# Side-chain swaps in a minibinder against an aminopeptidase

The target is an aminopeptidase from Gammaproteobacteria, possibly a single domain of it.

Target sequence: MGVSQPAKFGEDWSDERVRGYLDRQPPAGDNADFHVLYTAYKHMRADDFARFLGYFLEAGRDIEARNADGQRLRDVIASHPQSAAFVQLLDDTAA

Starting binder: HLEAYREKDGNRYKFTVLDGDNIYIIRMIIVPIIDKKGVPESLITAKIYLKGEEDKAIDVTDVVDADEPPDNIADVIFYRNVQ

The predicted pose of the binder on its target:
Amino acid sequence: MGVSQPAKFGEDWSDERVRGYLDRQPPAGDNADFHVLYTAYKHMRADDFARFLGYFLEAGRDIEARNADGQRLRDVIASHPQSAAFVQLLDDTAA
Amino acid sequence: HLEAYREKDGNRYKFTVLDGDNIYIIRMIIVPIIDKKGVPESLITAKIYLKGEEDKAIDVTDVVDADEPPDNIADVIFYRNVQ
């Protein structure tokens, strides 16, 4: 049992940290834009993800990118618990 | 932002998260794995519960990038399943 130490919860990410997710490299054969979107989704809260989507589009990336099964990120996460805010962000951004 | 604390024992973590009048416990295990394409990842299993109510815990399983910090993993798990 280790000693209790402070943990960093609920902190807003810096712009550099959020923007840095654009550089995440896909596994060979995967759609790069889908991978980056999914990786951001897995690791960000909704407000950080909103900023990320701005950078994602600014970089000319494709929010409609599809995985090997033909699914967009929106399609993959629709059934995930508490994904509604992310789905809304994706829908608003694609409009 | 939330006041939170971490205890680590090997690959096992216990987070205590203070959210207003509520105290949540997250017990998390990080296991290194390799996916079908040879990419290193971390398999996450966790239990989330109000302190004193472990019998009502939420069980979470996820796969994240191999180098993702434990505090960030737990923070996102908490946010997705409690908030």

All structures here are computed, and their effects on binding are estimates that no experiment has tested.

## Round 1: V63D+R80Y

Binder V63 hydrogen-bonds through its backbone to target K42. Binder R80, on the helix, bonds to the target backbone at Y41 and M44 and lies against Y41 and F86. What is the expected binding outcome of V63D+R80Y?

Probably much weaker binding, so the starting design remains the baseline. No reliable complex emerges. Tyrosine may fit poorly in place of the flexible arginine, but neither swap is tested alone.

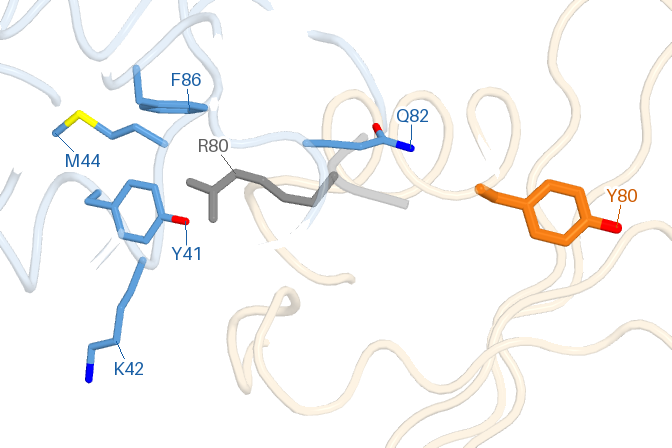
R80Y is overlaid on the baseline pose, with the old side chain gray, the new one orange, and target residues including Y41, M44 and F86 blue. Only one of the repeated predictions is pictured each time, with dashes for its possible hydrogen bonds; only those that persist from model to model count as bonds in the text.

## Round 2: Y5E+R80K

Binder Y5, on the first strand, rests on target Q5 and P6, while binder R80 meets target Y41, M44 and F86. What is the predicted effect of Y5E+R80K on binding?

Neutral, and the baseline stays. E5 hydrogen-bonds to target S4. K80 keeps the target Y41 bond and F86 packing but loses the M44 bond, suggesting that this bond is dispensable.

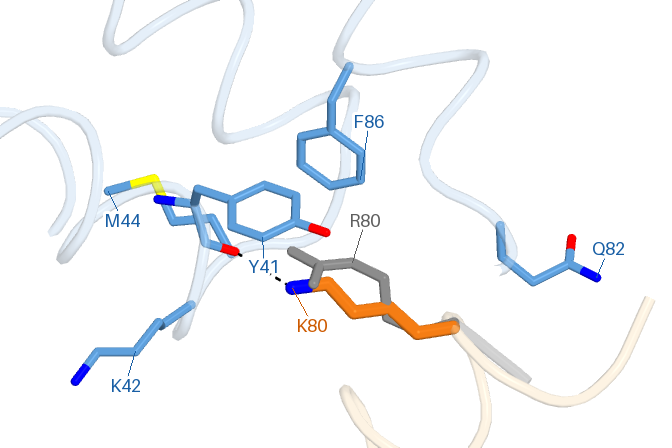
R80K is shown beside target Y41, M44 and F86.

## Round 3: D71N+R80H

On the binder helix, D71 touches target A7 and bonds to the target K8 backbone, while R80 engages target Y41, M44 and F86. Is D71N+R80H a predicted improvement or regression over the baseline?

Neither; it performs on par and is not kept. N71 only grazes target A7 and F9. H80 reproduces arginine's hydrogen bonds and packing, which may explain why this small polar ring is tolerated.

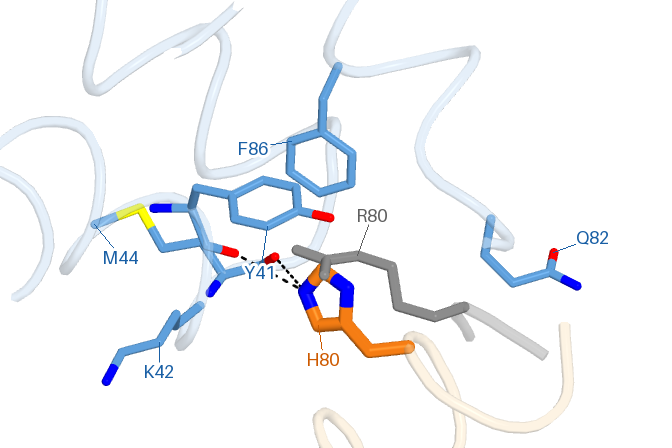
R80H is shown with target Y41, M44 and F86.

## Round 4: K37Y+N81R

Binder loop residue K37 forms a salt bridge with target D30 and bonds to the target A28 backbone. Binder N81, on the helix, only brushes target Q82. Does K37Y+N81R damage the interface?

Yes, predicted binding suffers badly. With no dependable pose, the cause is unclear. The salt bridge alone seems an incomplete explanation, since round 3 loses it without penalty.

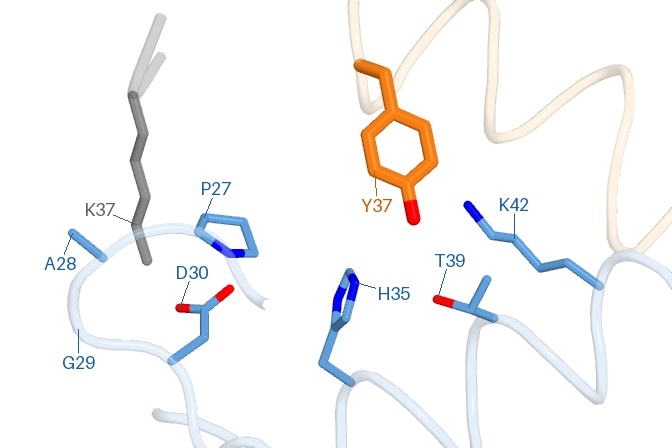
K37Y is overlaid on the baseline pose near target P27, A28 and D30.

## Round 5: A74W+R80Y

On the binder helix, A74 sits against target F9, and R80 against target Y41 and F86. How does A74W+R80Y look for binding?

Very poor; predicted binding deteriorates sharply. The binder has no clear placement. Tryptophan may crowd target F9, though R80Y is also suspect because it appears in round 1 too.

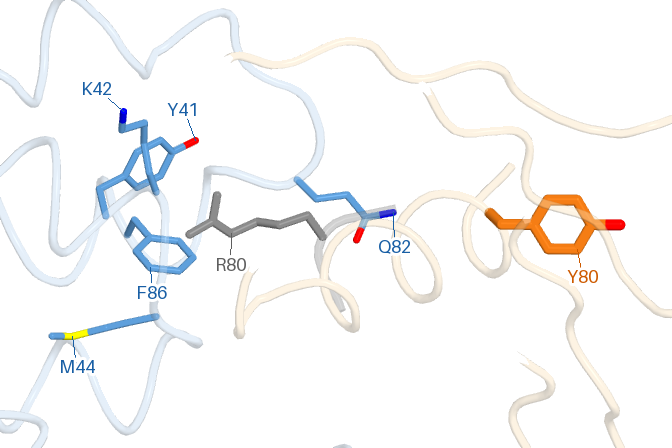
R80Y is overlaid on the baseline pose beside target Y41, M44 and F86.

## Round 6: D9Y+V63Q

Binder D9, on the first strand, scarcely reaches target M1, and the backbone of binder V63 bonds to target K42. What binding outcome is expected from D9Y+V63Q?

Probably unchanged binding, so the baseline stands. Y9 rests on target G2 and bonds to its backbone, to no evident benefit. Q63 keeps the bond to target K42, which plausibly needs no particular side chain.

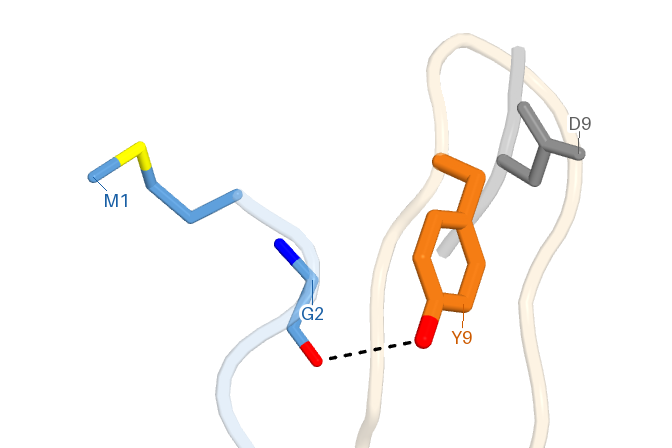
D9Y is shown beside target M1 and G2.

## Round 7: Y5L+E7I

On the binder's first strand, Y5 contacts target Q5 and P6, and E7 contacts target M1 and S4. What verdict describes the predicted effect of Y5L+E7I?

Neutral, and neither swap is kept. L5 makes only glancing contact, while I7 lies against target G2 and S4. This strand pairs with the target through its backbone, so these side chains probably matter little.

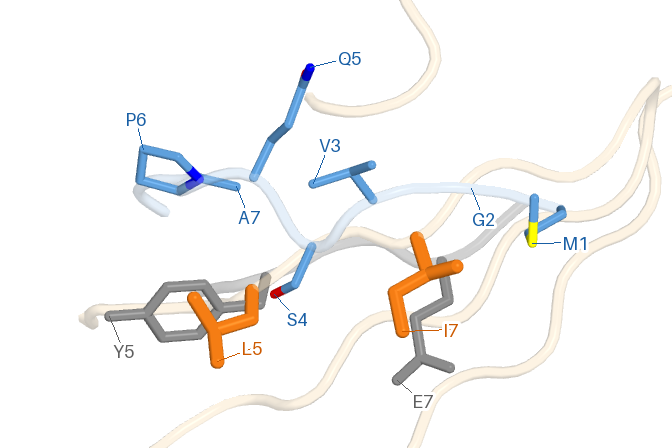
Y5L and E7I are shown along target M1 through A7.

## Round 8: A4I+D65N

Binder A4 pairs backbones with target A7 and touches target F9. Binder loop residue D65 forms a salt bridge with target R24 and leans on target H43. Is A4I+D65N expected to improve on the baseline or regress?

It is a large predicted regression, with no trustworthy pose. Branched isoleucine may be too bulky beside target F9, and asparagine lacks the charge that complements target R24. Either could be responsible.

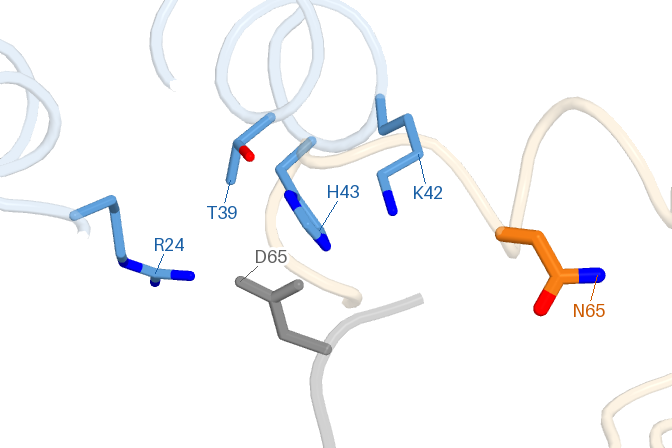
D65N is overlaid on the baseline pose near target R24, K42 and H43.

## Round 9: E7D+K8R

Binder E7 touches target M1 and S4, and its strand neighbor K8 pairs backbones with target G2. Would E7D+K8R harm the interface?

No, binding is predicted to hold, and the baseline stays. D7 hydrogen-bonds to target S4, while R8 has no lasting contact. The gain may offset the loss, or this end of the target may contribute little.

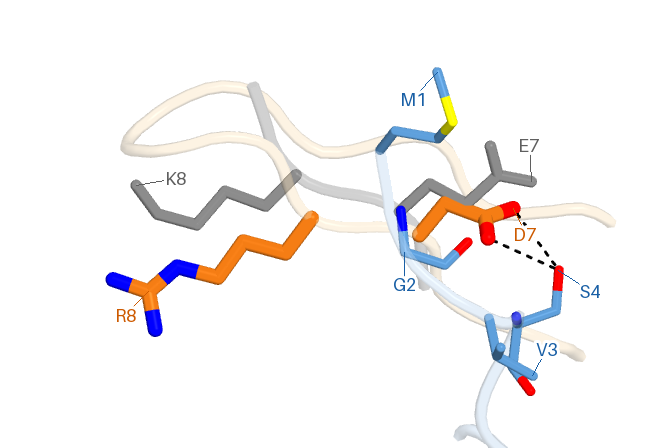
E7D and K8R are shown with target M1 through S4.

## Round 10: R6V+D65E

Binder R6, on the first strand, bonds to the target backbone at Q5 and P6. Binder D65 meets target R24 and H43. How does binding look with R6V+D65E?

Very poor; predicted binding falls steeply, and the pose is uncertain. Valine's side chain cannot hydrogen-bond to target P6, and the longer glutamate may misplace its charge, but the two effects cannot be separated.

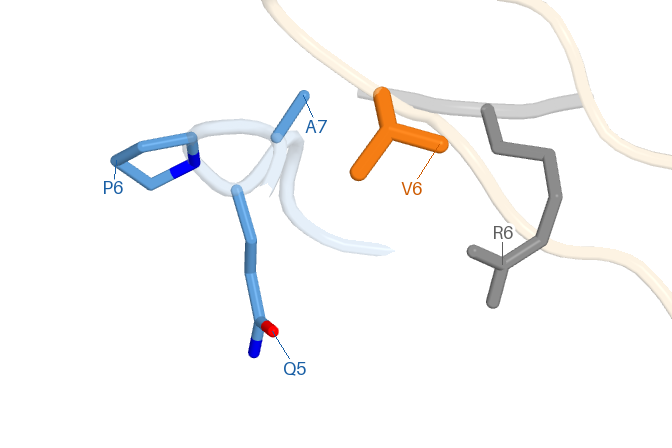
R6V is shown beside target Q5, P6 and A7.

## Round 11: F15M+Y79K

Binder F15, on the second strand, presses against target A7 and F9. Binder Y79, on the helix, lies against target R45. What is the expected outcome of F15M+Y79K?

Probably greatly diminished binding, with no convincing complex. Both swaps remove aromatic rings, which may loosen the packing, and lysine could also repel target R45.

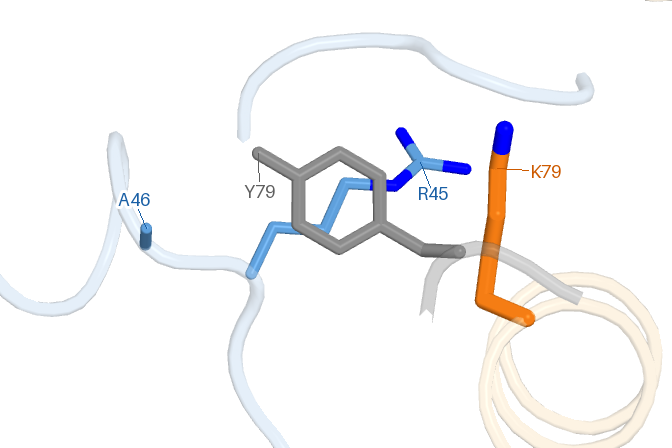
Y79K is shown with target R45 and A46.

## Round 12: R6D+E68T

Binder R6 bonds to the target backbone at Q5 and P6. Binder loop residue E68 bonds to target Y21 and touches target H43. How is R6D+E68T predicted to affect binding?

Negatively. The drop is clear, though smaller than in round 10, and no reliable pose shows why. Both rounds remove R6, hinting that it matters, although the shorter T68 may also fall short of target Y21.

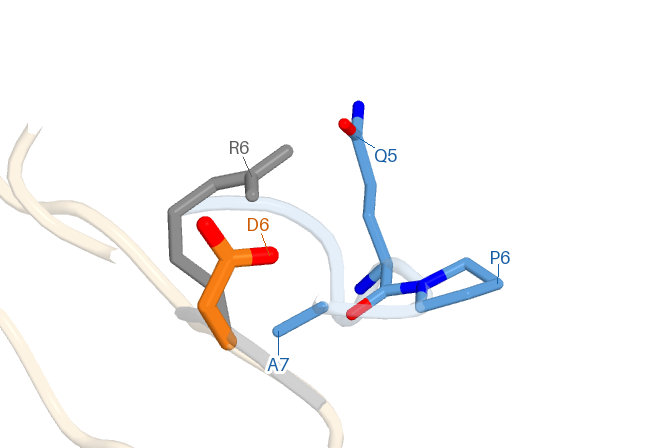
R6D is shown near target Q5, P6 and A7.

## Round 13: A4G+I26E

Binder A4 and I26, on the first and third strands, both contact target F9, and A4 also pairs with target A7. Is A4G+I26E a predicted improvement or regression?

A severe regression, leaving the binder's position unresolved. Glycine removes a methyl group and may loosen the strand, while glutamate brings charge beside a nonpolar ring. Either could spoil the pocket for target F9.

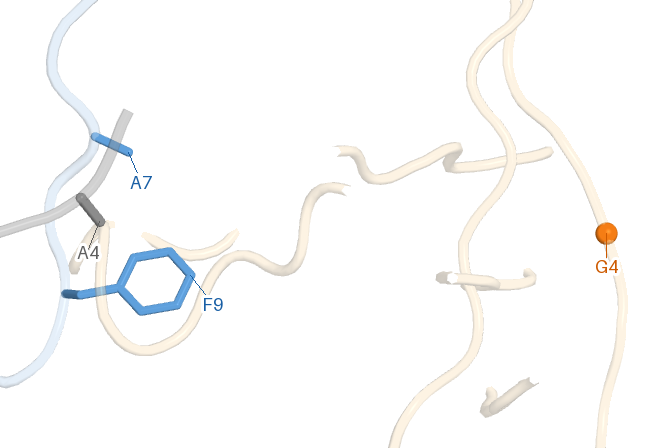
A4G is overlaid on the baseline pose beside target A7 and F9.

## Round 14: V63P+D75T

Binder V63 bonds through its backbone to target K42. On the helix, binder D75 touches target F9, bonds to the target G10 backbone and forms a salt bridge with target R45. Does V63P+D75T damage the interface?

No, binding is predicted to benefit, and this becomes the baseline. P63 only skims target K42, and T75 loses the salt bridge but bonds to and rests on target G10. Binder E41 gains a salt bridge with target K42, binder V76 meets target M44, and binder A74 leaves target F9. The helix may settle more favorably, though neither swap can take sole credit.

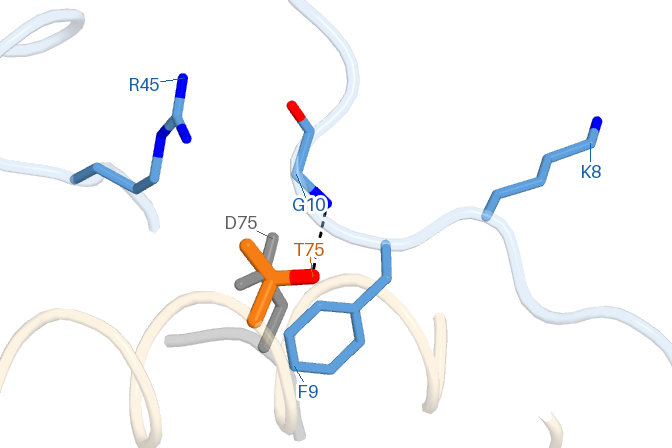
D75T is shown with target F9, G10 and R45.

## Round 15: I33V+D62T

Binder I33 and D62, on the third and fifth strands, make no persistent contact with the target. How does I33V+D62T look for binding?

Promising: predicted binding improves, and both swaps join the baseline. Neither new residue holds a target contact, and binder E41 loses its salt bridge with target K42. The contacts do not explain the gain.

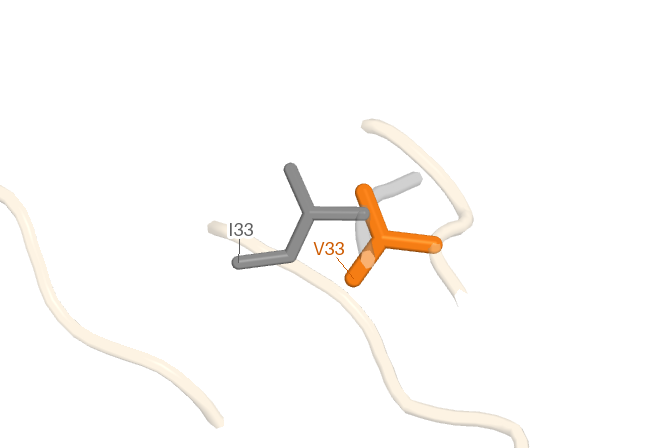
I33V is shown with no target residue close enough to draw.

## Round 16: E7F+E68L

In this baseline, binder E7 touches target M1 and S4, and binder E68 touches target H43. What binding outcome should we expect from E7F+E68L?

Probably much weaker binding, so both swaps are dropped. F7 lies on target G2 and V3, and L68 still meets target H43. However, binder F15 loses target F9, binder K37 loses target D30, and binder D65 loses its backbone bond to target H43. The nonpolar replacements may shift the binder enough to disturb other contacts.

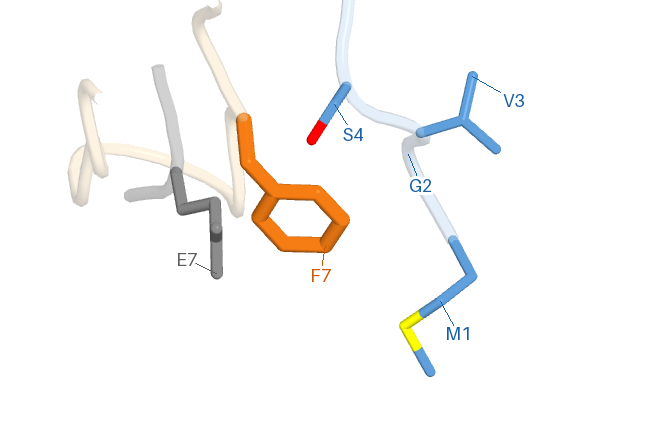
E7F is shown along target M1 through S4.

## Round 17: F15Y+D71N

Binder F15 contacts target A7 and F9. Binder D71 touches target A7 and bonds to the target K8 backbone. What is the predicted effect of F15Y+D71N?

Positive, and both swaps are kept. Y15 preserves the aromatic packing, N71 makes only faint contact, and binder T75 gains packing against target G10. D71N also appears in the neutral round 3, so tyrosine may be the contributor, but the different background and partner swap leave that unsettled.

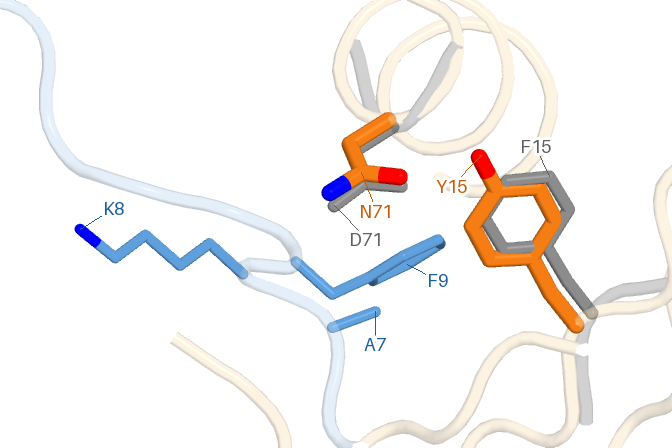
F15Y and D71N are shown with target A7, K8 and F9.

## Round 18: K37E+F78Y

Binder K37 forms a salt bridge with target D30, and binder F78, on the helix, sits against target F9. Is K37E+F78Y a predicted improvement or regression over the baseline?

A large regression, so the baseline stays. No credible pose emerges. Glutamate may repel target D30, and tyrosine's hydroxyl may not suit this side of the pocket.

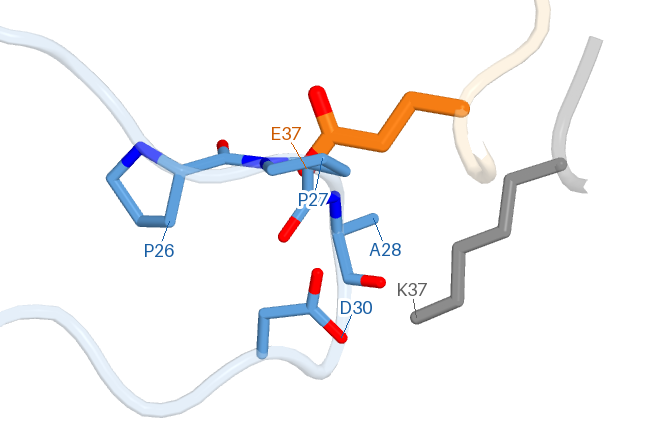
K37E is overlaid on the baseline pose near target P27, A28 and D30.

## What this target wants from a binder

The best design comes from round 17. It carries F15Y+I33V+D62T+V63P+D71N+D75T and is predicted to bind far better than the start.

Final binder: HLEAYREKDGNRYKYTVLDGDNIYIIRMIIVPVIDKKGVPESLITAKIYLKGEEDKAIDVTTPVDADEPPNNIATVIFYRNVQ

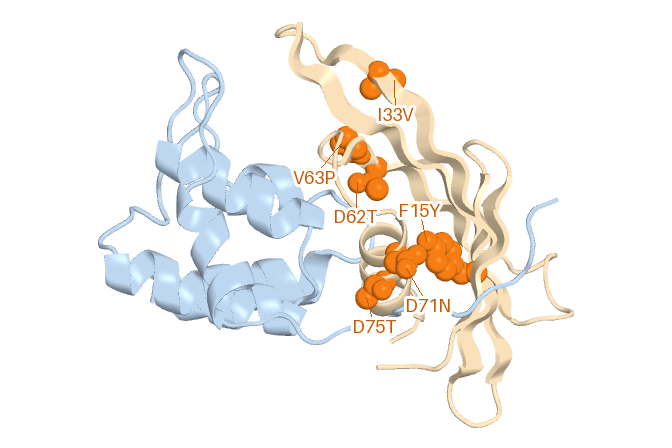
The final complex shows the target in pale blue and the binder in pale orange, with side chains that differ from the start as orange spheres.

The predictions favor a binder strand that pairs with the target's N-terminal segment through the backbones of binder L2, A4, R6 and K8. They also favor a snug, largely nonpolar pocket for target F9, built from the binder's small A4, aliphatic V17 and I26, and aromatic Y15 and F78.

Along the binder helix, they favor T75 beside target G10, V76 against target M44, and aromatic Y79 against target R45. Binder position 80 suits a hydrogen-bond donor that reaches the target Y41 backbone: arginine, lysine or histidine. The binder loops retain acidic D65 near target R24 and basic K37 near target D30. Binder V33, T62, P63 and N71 accompany predicted gains despite little direct contact, and positions 5, 7, 8 and 9 tolerate some variety.

Because every swap comes paired, the cautions are tentative. The predictions disfavor crowding or charging the pocket for target F9, removing the rings at binder positions 15 and 79, placing tyrosine at 78 or 80, and replacing binder A4, R6, K37, D65 or E68.